Q: The target is a DUF1579 domain-containing protein from Planctomycetota, and the starting design is a 71-residue minibinder.

Target: MRRIAIAGVTASLLTMVQLGPAAETPAAPQPTKEHQLLAQFAGQWKSRAETMPAPGQVPIVCEGTETARMLGGYWLVAEGQGDMLGQPVTSLLTIGYDPAKQKYVGTFICSVAADLWQYEGAMDPSGKKLTLHAEGPSMLDPTKPAKYREVLELKDADHKTFTSFMETDEGKWQPIVTVTYERVK

Starting design: MKLELTPEDRRALAAGLANRGLYPGTEVAASVVAEARGTTKEEVYSDPELSARKMDVLQKLYLRAKEEARR

The two are predicted to dock like this:
């Protein structure tokens, strides 16, 4: 495996826009334990997305990469790249924690859809499995809304998964896609 | 079934596999079924037999798009 660290050109990511209210710049609150737990998902990753097929069908597999970084110690920012059926796709997943609401929060956008996915959720007691809830168009009938559950789990230091579920009409949670990740060493 | 995927169809199918908005790929499949059966996408979504056919077609469209990408 050949891994070349991007040289210190991350200075462009550190060119911060000074917000107007921040002219009174109070001391930033310390990141909470919940913010700090997000760092375990950061890093460089290879990814493999698989559909969850019906019996007798084969999964559709697509591969890619992800670079995930912490922003200010509060936010996980994960930028994905992949070739989905010959279509280049880029994506941005953001996850933070709102201490006042005691909830994880986040968003997902990608280069092949105009939807903004908005998440709220919770970490399990192990601190390794984050469950996020969202609503969006149904995968079966996009004229109707559906509820989704996104589960981000660290399996070990070098493996994580991101599994999407949609709620069925019967109130069950149907897995639809699993993304497995291996850390680039 | 329609054998030629437009760039927009390919983007819709790719969006489905990015695990967000499967509806763009579902709409492509529903259009294929609706055309083949002389009906509407709305009927394809609501009729259980047509909806099952739509999901089979979606799988075939994914496989076709993946095969074409290798060429």

How does the binder sit?

A: The structures and outcomes here are all computed, so they are plausible estimates rather than measurements. On the binder's first helix, A14 and L17 lie against target M84, L85 and Q87. In the following loop, binder R20 reaches toward target aromatic residues and E150. Binder Y23, T26, Y45 and K54 meet the target loop spanning P137 to P142, while the fourth helix runs past target Q57, I60 and L85. This design is our first incumbent, the running best on which each mutant is built and against which it is judged.

Q: In what direction, if any, would Q59→M in the binder move binding?

A: Predicted binding stays put. On the fourth helix, glutamine rests on target Q57 and hydrogen-bonds to the V58 backbone. Methionine gives up that bond but adds contact with target P53 and I60, plausibly an even trade. The incumbent stays.

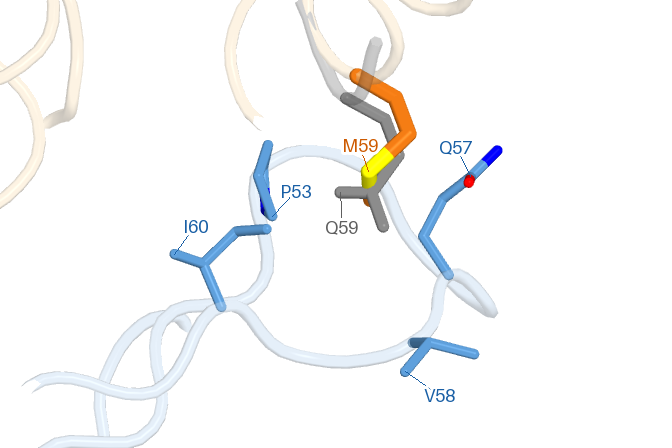
Q59→M is shown with the old side chain in gray, the new one in orange, and target P53, Q57, V58 and I60 in blue. Throughout, dashed lines are the polar contacts of just the one model drawn; the text follows the consensus of the predictions, so the two can differ.

Q: Does R20→M make the association less stable?

A: No, modelled stability is about the same, and arginine is retained. It lies against target F108, W117 and F162, hydrogen-bonds to Y119 and forms a salt bridge with E150. Methionine simply touches target Y119 and E150. The contacts don't explain why that loss costs so little.

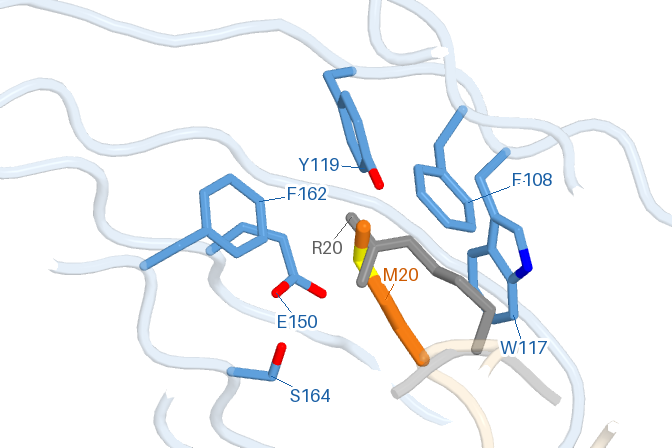
R20→M is shown among target F108, W117, Y119, E150 and F162.

Q: Does A14→E hurt or help binding?

A: It hurts badly in the prediction. Alanine sits against target M84 and Q87, whereas the mutant cannot be placed reliably. A longer, charged side chain may be hard to bury beside methionine. The replacement is dropped.

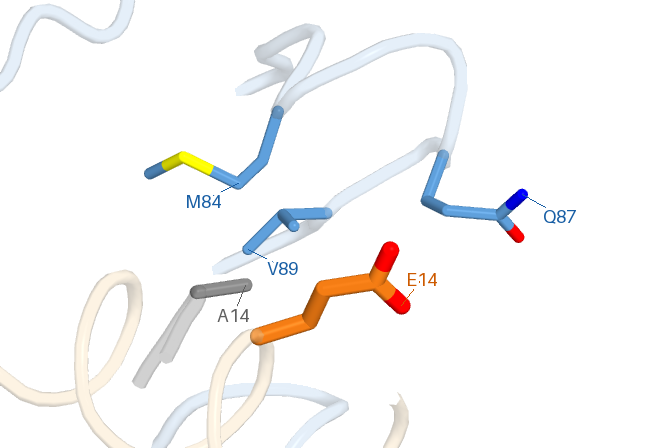
A14→E is shown beside target M84, Q87 and V89.

Q: Would you expect L13→R with A65→Q to destabilise the complex?

A: Yes, it is likely much less stable, so neither is kept. Binder L13 only grazes target L85, and A65 rests against it from the fourth helix. The mutant has no dependable modelled position. Polar groups may suit that leucine's surroundings poorly, or disturb the binder's own fold, but the two replacements cannot be judged separately.

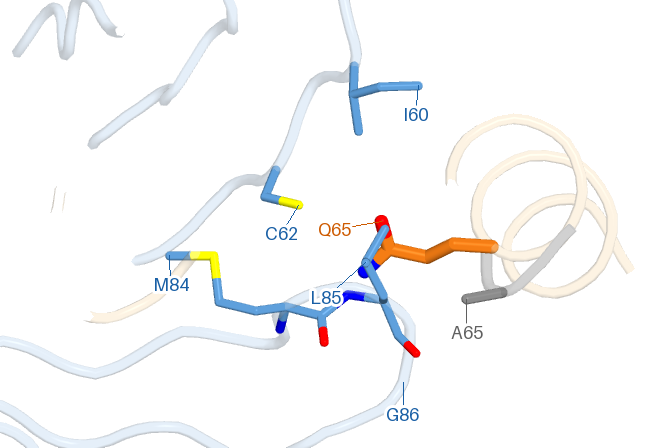
A65→Q is laid onto the earlier design's pose, near target I60, M84 and L85.

Q: Does the A14→V mutant enhance binding?

A: Yes, predicted binding improves, and this becomes the incumbent. Valine keeps alanine's contacts with target M84 and Q87 and also reaches L85 and V112. Its small, nonpolar branches probably fill space that alanine leaves open. Nearby, binder R10 gains a hydrogen bond to the backbone of target L85, while binder R11 leaves target V112.

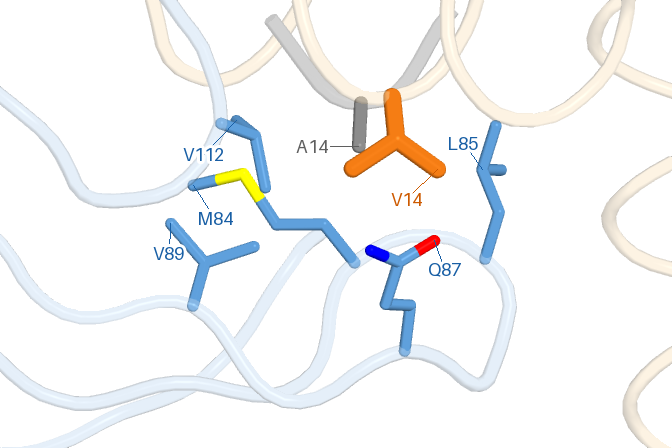
A14→V is shown with target M84, L85, Q87 and V112.

Q: I only have budget for mutants that improve binding. Does L17→D with G21→H qualify?

A: It doesn't; computed binding goes down, and the incumbent stands. Binder L17 covers target I60 and L85, while aspartate meets only M84. In the binder's loop, glycine merely brushes target M139 and Y148, while histidine lies against W117 and Y148 and hydrogen-bonds to E150. Putting a charge on a hydrophobic patch may outweigh those gains, though this pair alone cannot establish that.

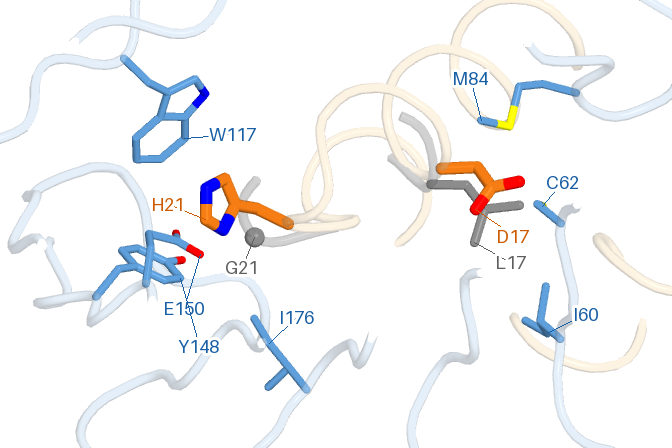
L17→D and G21→H are shown with target I60, M84, W117, Y148 and E150.

Q: Which way, if any, would L13→G with V14→H move binding?

A: Sharply downward, by prediction, so both are discarded. No trustworthy arrangement emerges for the mutant. Histidine may be too bulky or polar for valine's niche among target M84, L85, Q87 and V112. Binder L13 hardly meets the target, but glycine there could loosen the first helix. Either could be responsible.

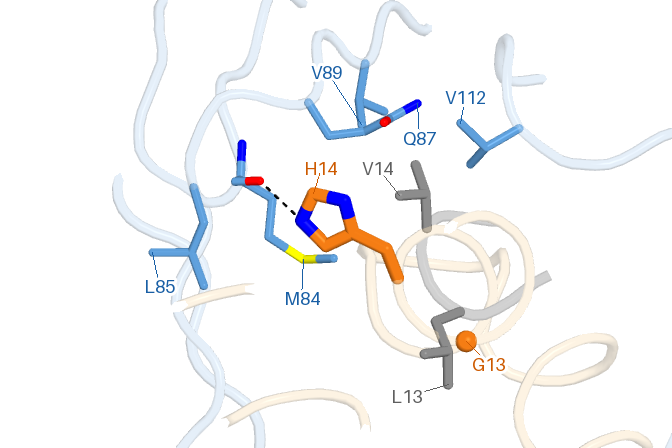
L13→G and V14→H are shown near target M84, L85, Q87 and V112.

Q: Does E27→R make the association less stable?

A: No, computed stability is roughly unchanged. In the incumbent, this second-helix glutamate has no consistent target partner. Arginine reaches target P142, but that contact apparently adds little by itself, and the mutant is not adopted.

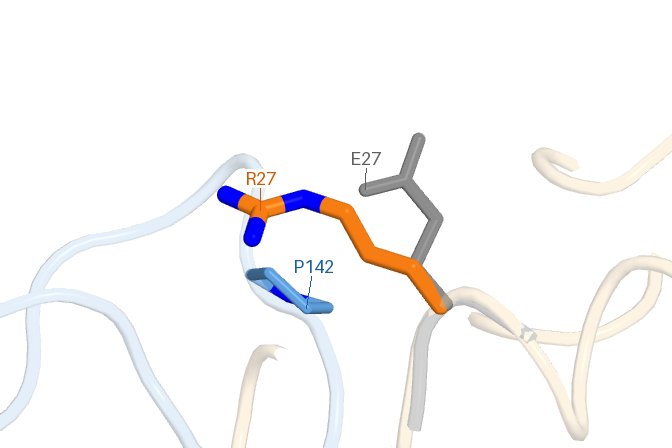
E27→R is shown next to target P142.

Q: Tell me whether L17→S hurts or helps.

A: It is predicted to hurt. Leucine lies on target I60 and L85, whereas the short, polar serine only skims M84 and L85. Other contacts also disappear, including binder A18 with target M84 and binder L63 with target I60. This suggests that leucine's nonpolar bulk helps seat the binder, and it stays.

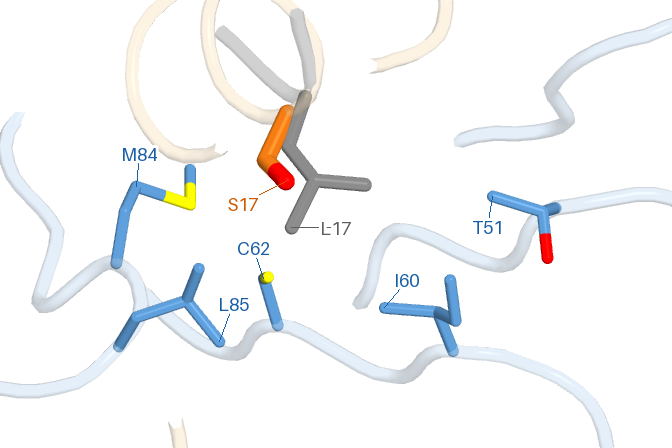
L17→S is shown facing target I60, M84 and L85.

Q: Would you expect Y23→L to destabilise the complex?

A: Yes, the complex is likely destabilised. From the second helix, tyrosine touches target D115, P137 and P142 and hydrogen-bonds to D115. Leucine meets only target M139, and binder T26 loses its packing against target M139 and L140. A flat ring with a hydroxyl seems well suited to prolines beside an aspartate. Tyrosine remains.

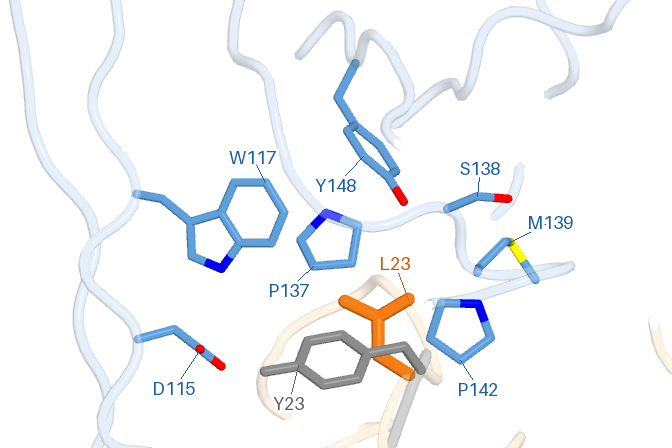
Y23→L is shown with target D115, P137, M139 and P142.

Q: Does combining R20→N and Q59→F enhance binding?

A: No, expected binding falls steeply, and the pair is rejected. In the incumbent, R20 meets target F108, W117 and F162, and binder Q59 bonds to the backbone of target V58. The mutant's placement is too uncertain to describe new contacts. Both positions tolerate methionine in the starting design, so asparagine's short reach or phenylalanine's bulk may be the trouble.

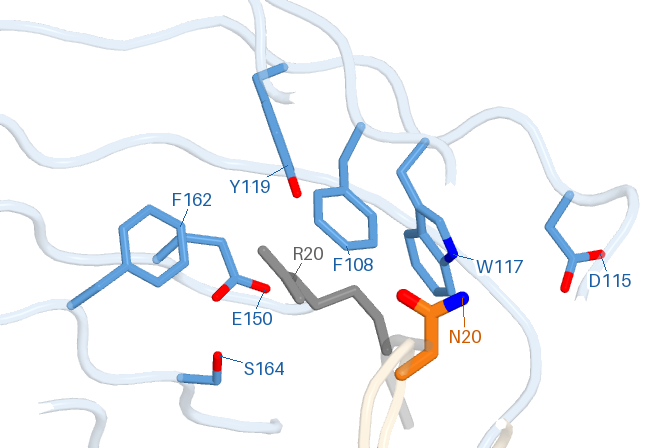
R20→N is laid onto the earlier design's pose, among target F108, W117, E150 and F162.

Q: On my improvements-only budget, does G21→H with E27→R qualify?

A: It qualifies; predicted binding rises greatly, and both join V14 in the new incumbent. Where glycine offers almost nothing, histidine sets its ring against target W117 and Y148 and hydrogen-bonds to E150. Arginine again reaches target P142. Binder R20 also gains target S164 and V177 as partners, and binder L22 gains target I176.

Since E27→R alone changes little, histidine probably supplies most of the benefit, although the two may cooperate. That also points to aspartate as the liability in the earlier pairing with L17→D.

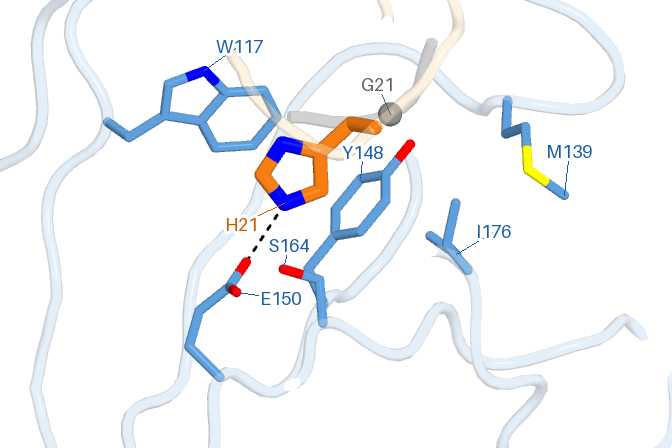
G21→H is shown with target W117, M139, Y148 and E150.

Q: In what direction, if any, would L22→V move binding?

A: Far downward in the model, so leucine stays. From the binder's loop it spans target M139 and I176, while the shorter valine keeps only M139. Binder V14 loses target V112, and binder R20 loses its bond to target Y119, though some new contacts form elsewhere. Leucine's reach may help position both the loop and the preceding helix.

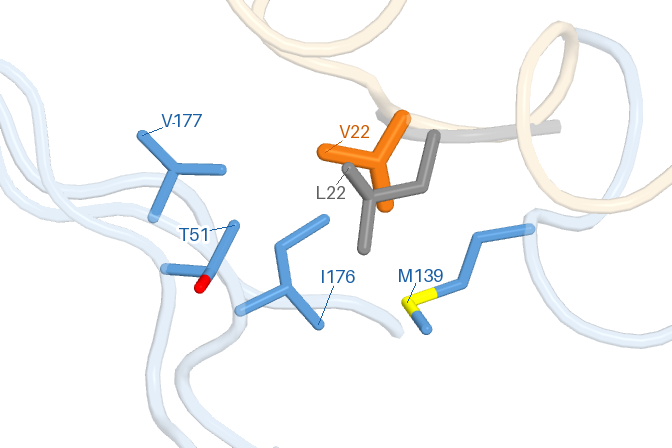
L22→V is shown near target M139, I176 and V177.

Q: Does R27→N with K54→L make the association less stable?

A: Yes, the modelled association weakens, and neither is carried forward. Asparagine scarcely reaches target P142, where arginine rests. On the fourth helix, leucine cannot reproduce lysine's hydrogen bond to the backbone of target L140. Both replacements may loosen the hold on the same target loop, and their shares are unknown.

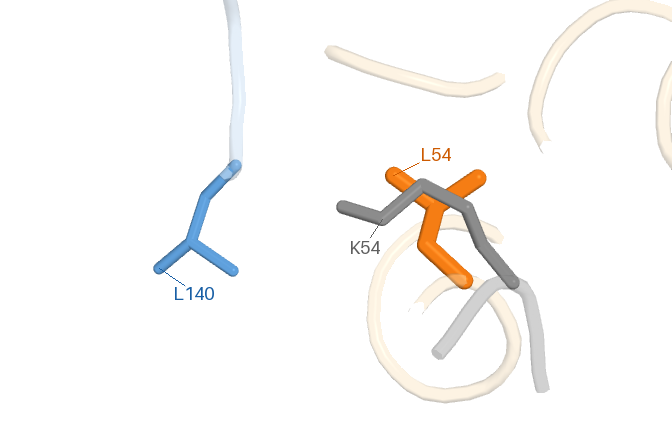
K54→L is shown beside target L140.

Q: Does L17→F hurt or help?

A: It hurts predicted binding, so the incumbent holds. Leucine now touches target L85, while phenylalanine spreads across A49, T51, I60, C62 and M84. However, binder R20 loses its polar links to target Y119, E150 and S164. The larger ring may shift how the binder sits, although the tolerance of R20→M cautions against blaming those links alone.

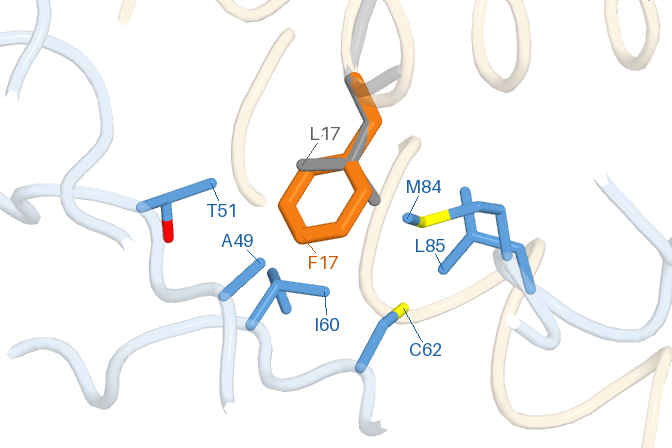
L17→F is shown among target A49, T51, I60, C62, M84 and L85.

Q: Would you expect R20→W with A69→L to destabilise the complex?

A: Yes, it is likely less stable, and the pair is set aside. Tryptophan keeps target F108 and V177 and adds M84 and V179, but gives up F162 and arginine's bonds to Y119, S164 and E150. On the fourth helix, leucine keeps alanine's contact with target L85 and adds G86. A rigid ring may fit less well than a flexible chain at binder position 20, but neither replacement is isolated.

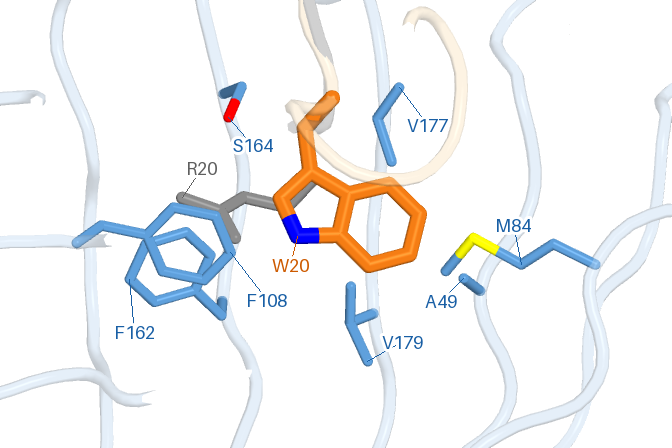
R20→W is shown with target M84, F108, F162, V177 and V179.

Q: Does the mutant with Y45→H and K54→W enhance binding?

A: No, computed binding is greatly reduced, and the incumbent is unchanged. Tyrosine on the third helix lies against target D141 and P142, and lysine bonds to the neighbouring L140 backbone. The mutant finds no convincing placement, so disruption around that target loop is only an inference, and either replacement could cause it.

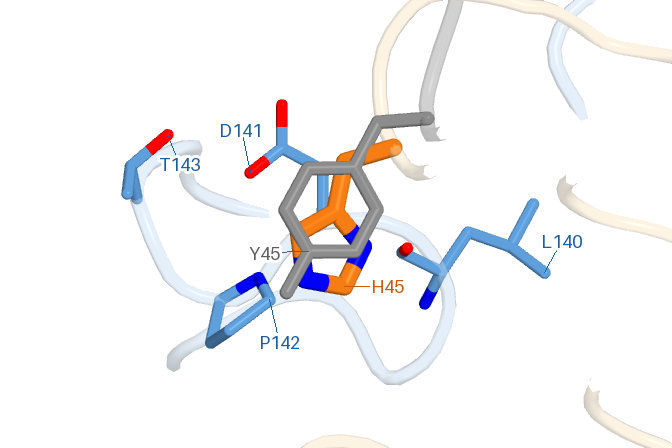
Y45→H is shown alongside target L140, D141, P142 and T143.

Q: Which design comes out best overall?

A: The one carrying A14→V, G21→H and E27→R. It is predicted to bind far better than the start, with a confidently modelled interface.

Final design: MKLELTPEDRRALVAGLANRHLYPGTRVAASVVAEARGTTKEEVYSDPELSARKMDVLQKLYLRAKEEARR

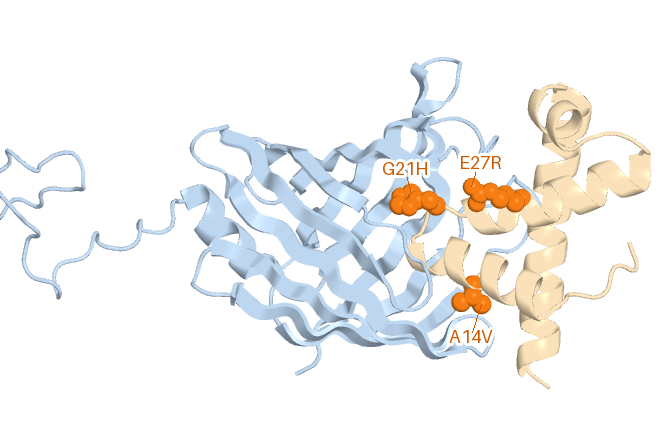
The whole final complex is shown with the target pale blue, the binder pale orange, and the side chains from A14→V, G21→H and E27→R as orange spheres.

Q: What does this target want from a binder?

A: The predictions favor nonpolar side chains of the proper size around target M84 and L85: valine at binder position 14 and leucine at 17. In the binder's loop, they favor H21 against target W117, Y148 and E150, and L22 spanning target M139 and I176. Binder position 20 seems to suit a long, flexible chain, with methionine matching arginine in the starting design.

Along the target's P137 to P142 loop, they favor binder Y23 and support keeping Y45 and K54, though the evidence for those two comes from paired replacements. Binder positions 27 and 59 allow some variation.

They argue against glutamate at binder position 14, small polar residues or phenylalanine at 17, valine at 22 and leucine at 23. Broader contact alone is no reason to keep a replacement, because a side chain can gain neighbours while unsettling the rest of the interface.